Researcher: The surface our nanobody covers is mostly helical, with hydrophobic side chains bordered by basic ones. It belongs to an anti-sigma factor antagonist from a Bacillota bacterium.

Target: MEQQFKVLDDVLLVSLTGELDLHTSKPMKDSIDNYLKENPKIKNILMDLEYVDFIDSTGLVVIIGRYRAIQERGGKLIFVKASPRVKRLLEISGVERIASFVDSTNEALLKLGRDSSGR

Starting nanobody: QVQLVESGGGLVQTGGSLRLSCAASGRTSEIFMMGWFRQAPGKEREFVSSIIWYVGFTFYANSVKGRFTISRDNAKNTVYLQMNSLKAEDTAVYYCAAGEEGDSPFISPDHYDYWGQGTQVTVSS

The predicted pose of the binder on its target:
Amino acid sequence: MEQQFKVLDDVLLVSLTGELDLHTSKPMKDSIDNYLKENPKIKNILMDLEYVDFIDSTGLVVIIGRYRAIQERGGKLIFVKASPRVKRLLEISGVERIASFVDSTNEALLKLGRDSSGR
Amino acid sequence: QVQLVESGGGLVQTGGSLRLSCAASGRTSEIFMMGWFRQAPGKEREFVSSIIWYVGFTFYANSVKGRFTISRDNAKNTVYLQMNSLKAEDTAVYYCAAGEEGDSPFISPDHYDYWGQGTQVTVSS
């Protein structure tokens, strides 16, 4: 599984390829936690799921745990480009109650900007 | 600190039901996940069921799926384990556990930071 991370202002962009399971979720968790520690201004996480084939229970727990971390900072979790299969998995798990789904990174960034508008 | 108090254990016949309760007190706002483990004599403590506090998502060991149901009452900071169709192999001390982090593996006792004293469940034929 391939994992890439990028910091854009107060957003951590997480790009994943392959399966998120016991073996791959721990490196993802450790990397996200380190970025959050080193960058106190990060409030939001965007997870690009375009090339994610599967998420198991271990991966789900790690994702929800990272939501708690950014919630404490007042931020949001957004999934980008989830396939219909992965999106259904996340929806059945109840994750839509704590995260949003969008079709592109640009949509995600606009959604975060609009959250601060006061409208 | 979080304190956990189990109740509801006892003696029951095979095929019967019991409902375990675990009340959490103290710094309960830091709880991410609560769950149940069990330990039979001479065996290691094994995962039974857990629930993610924020979203109510549940997990079960294969040996209890379809027979046990975990649920929560956030207003009372309490989780329940409804145990139906009990079998002799369900006999164990049942422990409530609470964890502060969304880490894997969540089925390991090492993932959980707080533990209750345990309640005995005995299933007789």

Modeller: The structures and binding effects are all computed estimates that experiments would have to confirm. Numbering runs sequentially along each chain, not by an antibody scheme.

Researcher: With that nanobody as the reference, what do the CDR2 replacements I52L and F59R do?

Modeller: Predicted binding is weaker. Binder Ile52 rests against target Val61 and Ile64, and binder Phe59 against target Ser57 and Val61. The variant has no reliable placement, but a charge beside Val61 is plausibly costly.

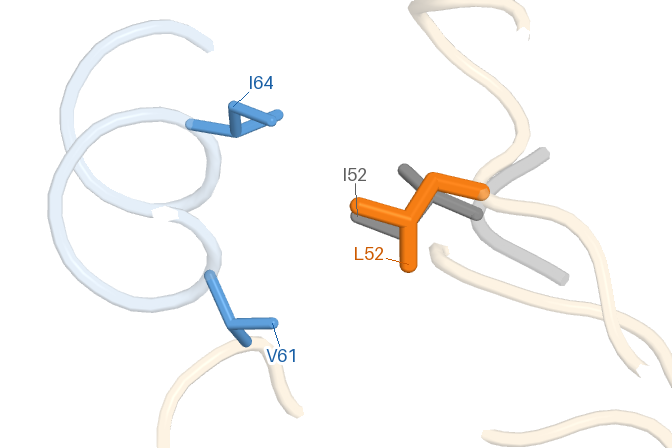
I52L beside target Val61 and Ile64, with the old side chain gray, the new one orange and target residues blue. Dashes in these pictures mark polar contacts in a single prediction; only those that persist from model to model count as bonds in the text.

Researcher: What about Y54I with S104I, in CDR3?

Modeller: The calculation favors the pair, which becomes the reference. Binder position 54 trades a hydrogen bond to target Arg68 for packing against Ile64 and Tyr67. Binder Ser104 only grazes the target, whereas isoleucine meets Leu22, Ser25, Lys26, Thr58, Val61 and Val62. Added nonpolar burial at either position could explain the gain.

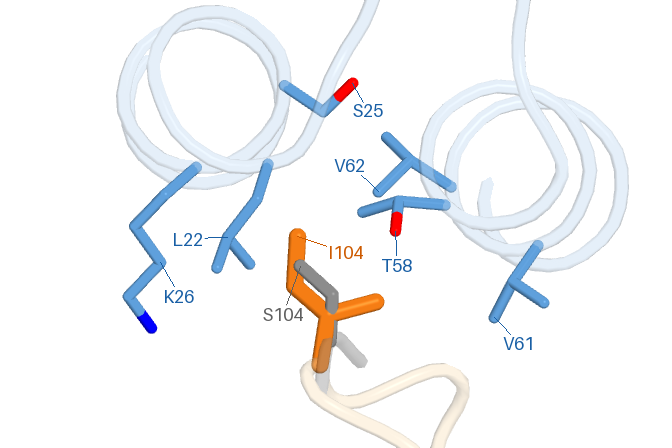
S104I with target Leu22, Ser25, Lys26, Thr58, Val61 and Val62.

Researcher: How does S29A, in CDR1, fare with V55S?

Modeller: It is disfavored. Binder position 29 only brushes target Arg68 either way. Binder Val55 lies against target Ile64, Gly94 and Ile98, and serine exchanges that for a backbone hydrogen bond to Arg97, probably poor compensation for the lost hydrophobic cover.

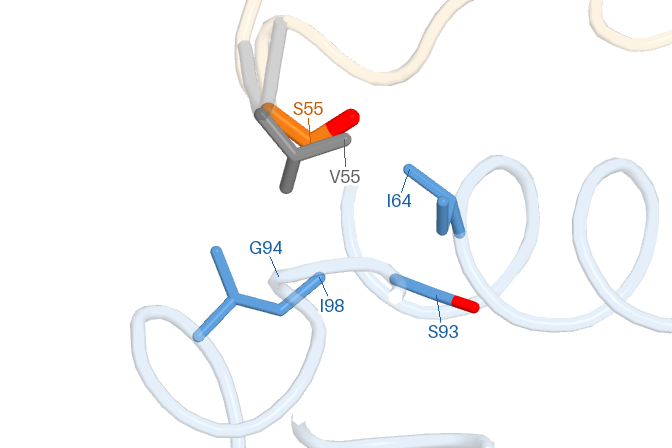
V55S near target Ile64, Gly94 and Ile98.

Researcher: And G102D with D103S?

Modeller: Predicted binding is stronger, and both carry forward. Binder position 103 gives up its salt bridge to target Lys29. Position 102, previously making only glancing contact, now bridges target Lys29 and Arg66 and touches Gly65. The negative charge seems better placed there.

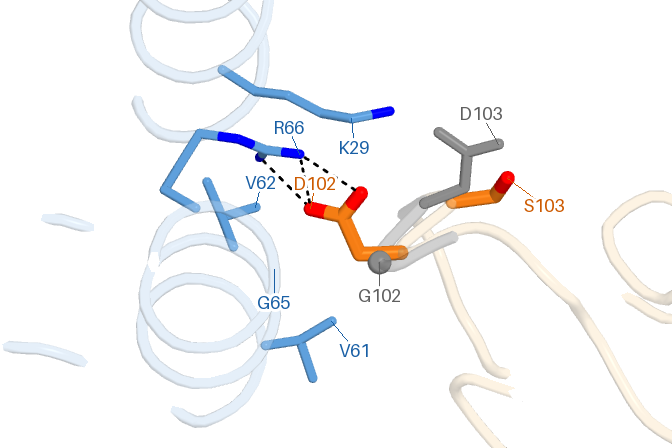
G102D and D103S with target Lys29, Gly65 and Arg66.

Researcher: What follows from F32T and D102S?

Modeller: Much weaker predicted binding, with no dependable pose. The reference's Phe32, in CDR1, spreads across target Val61, Ile64, Gly65 and Arg68. Threonine is far smaller, and serine cannot form Asp102's salt bridges, so either loss could matter.

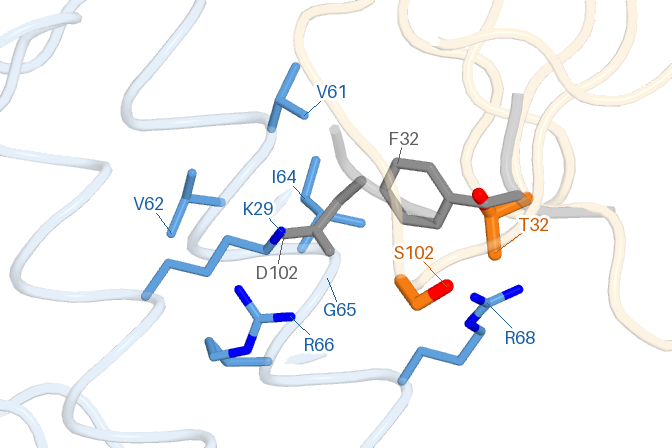
D102S and F32T laid onto the earlier pose, near target Lys29, Val61, Ile64 and Arg66.

Researcher: Suppose the round combines F32V and F57G.

Modeller: The calculation strongly disfavors that and finds no convincing placement. Valine is hydrophobic but lacks the reach of binder Phe32, while glycine removes the side chain covering target Leu60 and Ser93. Both likely leave gaps.

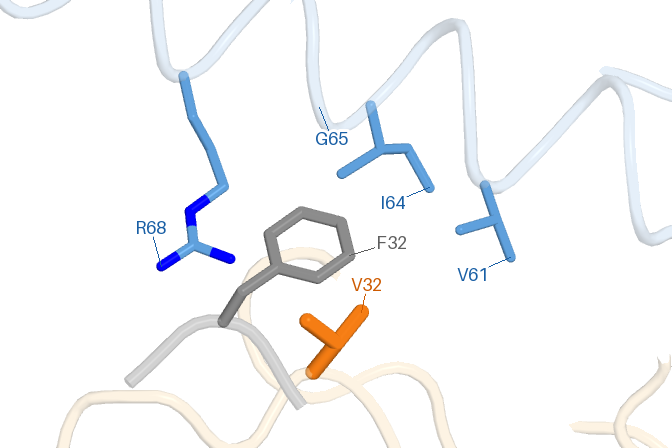
F32V with target Val61, Ile64, Gly65 and Arg68.

Researcher: What happens with F59Y and D102N?

Modeller: Predicted binding is far weaker, and the pose is uncertain. Tyrosine adds a hydroxyl to the binder ring beside target Ser57 and Val61. Asparagine keeps aspartate's shape without the charge that pairs with target Lys29 and Arg66. Lost charge is a plausible cause, though not isolated.

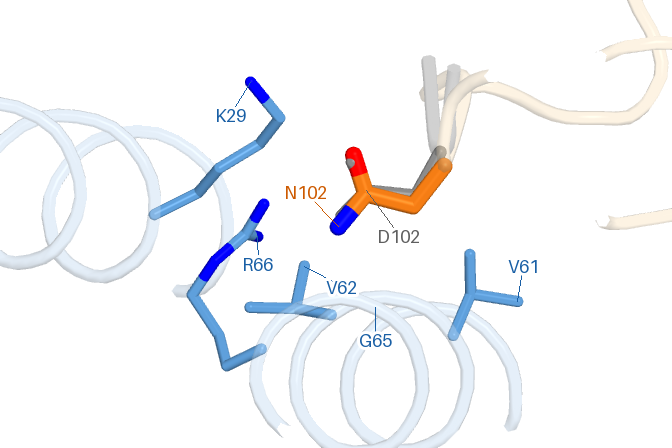
D102N near target Lys29 and Arg66.

Researcher: How do I52N and F57L compare?

Modeller: They are favored and join the reference. Binder Asn52 keeps contact with target Ile64 but leaves Val61, and binder Leu57 covers target Leu60 and Ser93 as phenylalanine does. Binder Ile54 and Val55 gain packing against target Arg68 and Gly94, respectively, although Asp102's bridge to target Lys29 drops out of this model. Smaller side chains may let CDR2 settle better.

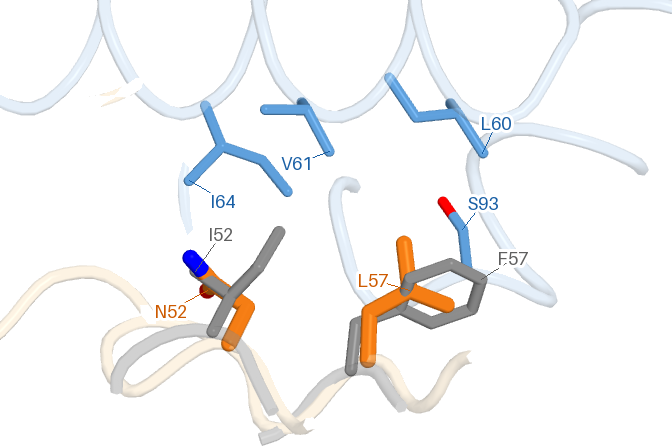
F57L and I52N with target Leu60, Val61, Ile64 and Ser93.

Researcher: What of G56P, G99A and E100L together?

Modeller: Predicted binding strengthens, so the reference takes all three. Binder position 56 still skims target Arg97, position 99 has no persistent contact, and position 100 keeps its backbone hydrogen bond to target Arg68. Binder Ile104 even loses target Leu22. The contacts do not explain the gain, though replacing glycines might stiffen the loops.

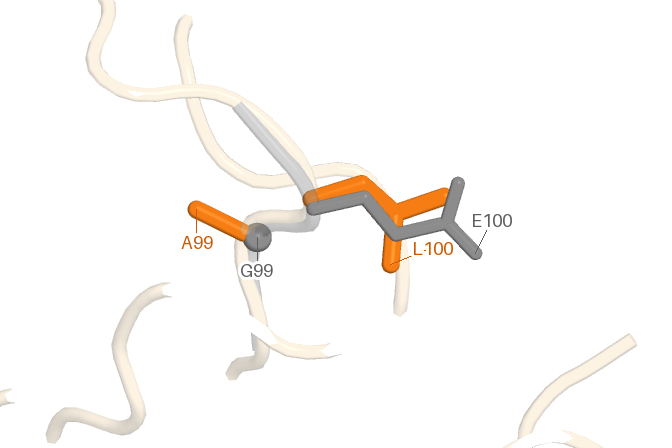
E100L and G99A, with no target residue close enough to be drawn.

Researcher: Where does I104T with F106M land?

Modeller: It is disfavored. Binder Ile104 meets target Ser25, Lys26, Thr58 and Val62, while threonine retains only Thr58. Binder Phe106 sits against target Ser57 and Val61, while methionine scarcely reaches Val61. Both changes appear to thin the hydrophobic contact.

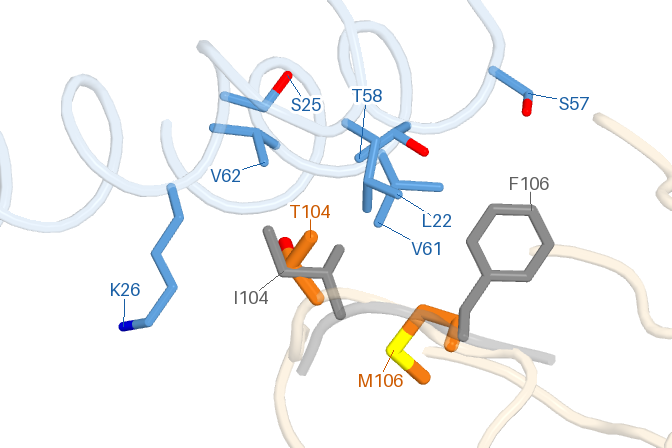
I104T and F106M near target Ser25, Lys26, Ser57, Thr58, Val61 and Val62.

Researcher: And I104V with F106Y?

Modeller: Predicted binding is weaker. Binder Tyr106 preserves the ring's contacts and adds a hydrogen bond to target Ser57, but binder Val104 loses target Ser25 and Val62. Isoleucine's extra reach may matter, or the hydroxyl may cost more to bury than its bond repays.

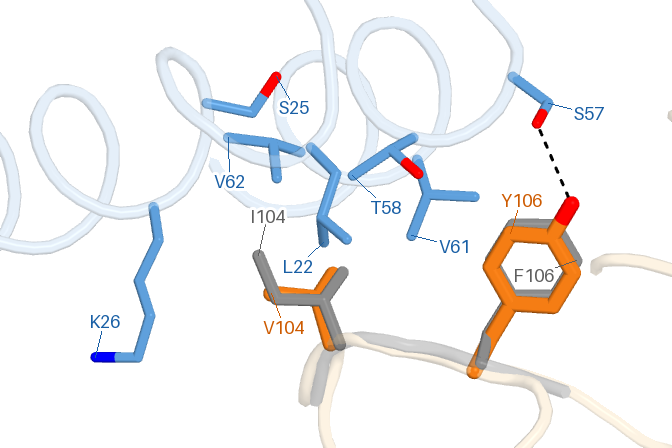
I104V and F106Y near target Ser25, Ser57, Val61 and Val62.

Researcher: What do F59D and D102E give?

Modeller: They are heavily disfavored. Binder Asp59 hydrogen-bonds to target Ser57 but abandons the ring's packing against Val61. The reference's Asp102 again bridges target Lys29 and Arg66, and glutamate keeps those bridges, but it loses Gly65 and approaches the like charge of target Asp33. Lost packing and repulsion could both contribute.

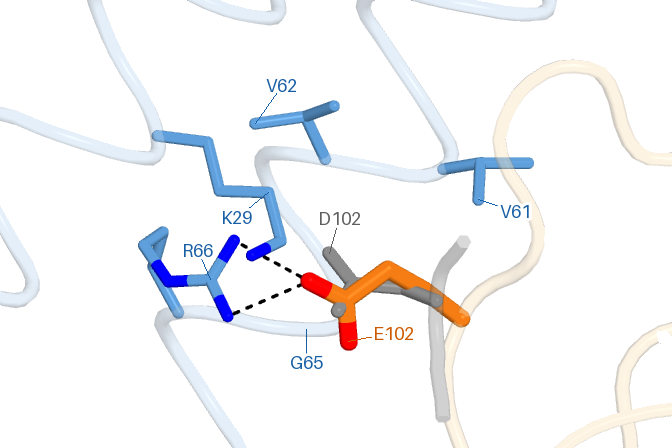
D102E with target Lys29, Val61, Gly65 and Arg66.

Researcher: How about D102L with F106K?

Modeller: Predicted binding weakens sharply. Binder Leu102 lies against target Gly65, Arg68 and Ala69, with a backbone hydrogen bond to Arg66 but no salt bridges. Binder Lys106 makes no lasting contact where phenylalanine covers target Ser57 and Val61. Binder Pro105 gains packing, but Phe32, Met33 and Asn52 lose some, suggesting a shifted interface.

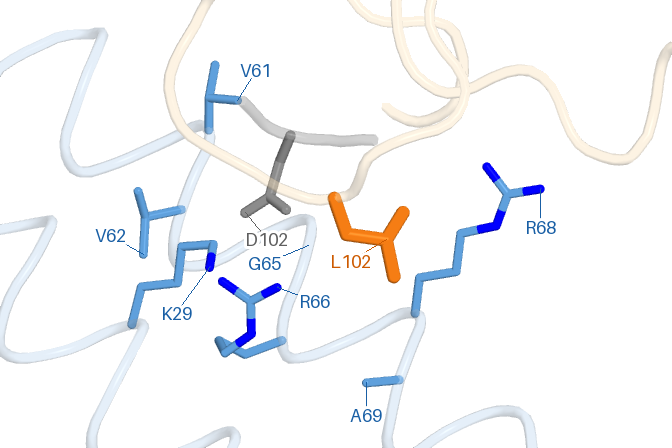
D102L with target Lys29, Gly65, Arg66, Arg68 and Ala69.

Researcher: What is the result for F32V with L57R?

Modeller: The pair is strongly disfavored, and no trustworthy pose emerges. Binder position 32 loses its broad ring, and position 57 brings a charge to the spot beside target Leu60. Either could disrupt the hydrophobic fit.

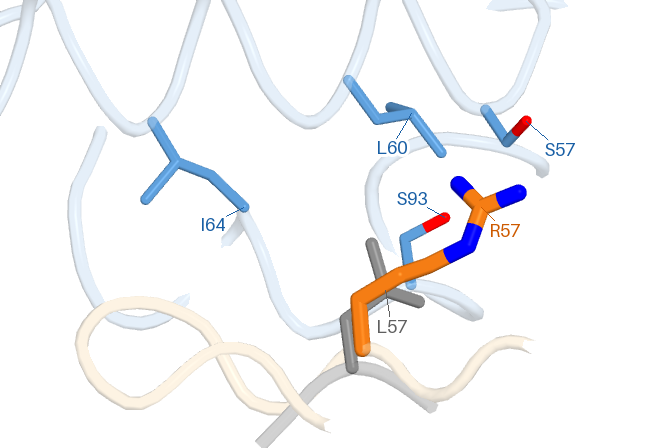
L57R laid onto the earlier pose, near target Leu60 and Ser93.

Researcher: And N52F with S103P?

Modeller: Predicted binding is weaker. Binder Phe52 adds target Val61 to its contact with Ile64, and position 103 shifts from grazing target Lys29 to grazing Val61. However, binder Met33, Val55 and Asp102 lose packing against target Val61, Gly94 and Gly65, respectively. The ring may crowd its neighbors, or proline may reshape CDR3.

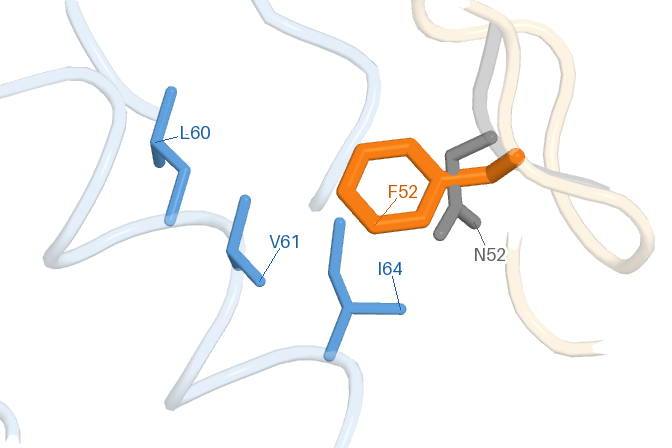
N52F with target Leu60, Val61 and Ile64.

Researcher: Which design comes out best overall?

Modeller: The reference combining I52N, Y54I, G56P, F57L, G99A, E100L, G102D, D103S and S104I. Its predicted binding is far stronger than the starting nanobody's, and its interface is modelled with confidence.

Final nanobody: QVQLVESGGGLVQTGGSLRLSCAASGRTSEIFMMGWFRQAPGKEREFVSSINWIVPLTFYANSVKGRFTISRDNAKNTVYLQMNSLKAEDTAVYYCAAALEDSIPFISPDHYDYWGQGTQVTVSS

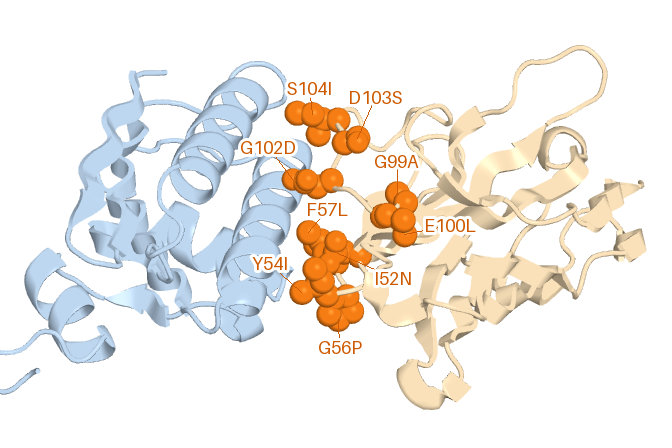
The final complex, with the target pale blue, the binder pale orange and side chains that differ from the start as orange spheres.

Researcher: What does this target want from a binder?

Modeller: The predictions favor hydrophobic cover around target Val61 and Ile64, with phenylalanines at binder positions 32, 59 and 106, supported by Met33. They favor aliphatic side chains at binder positions 54, 55 and 57, isoleucine at 104 reaching target Ser25 and Val62, and a compact asparagine at 52. At the basic rim, they favor binder Asp102 between target Lys29 and Arg66, while binder Glu30 and Leu100 hold target Arg68 through their backbones.

They disfavor designs that shrink the phenylalanines, put charges on the hydrophobic patch, trade packing for a hydrogen bond, or neutralize or lengthen Asp102. Because replacements always come in combination, each individual preference remains an inference.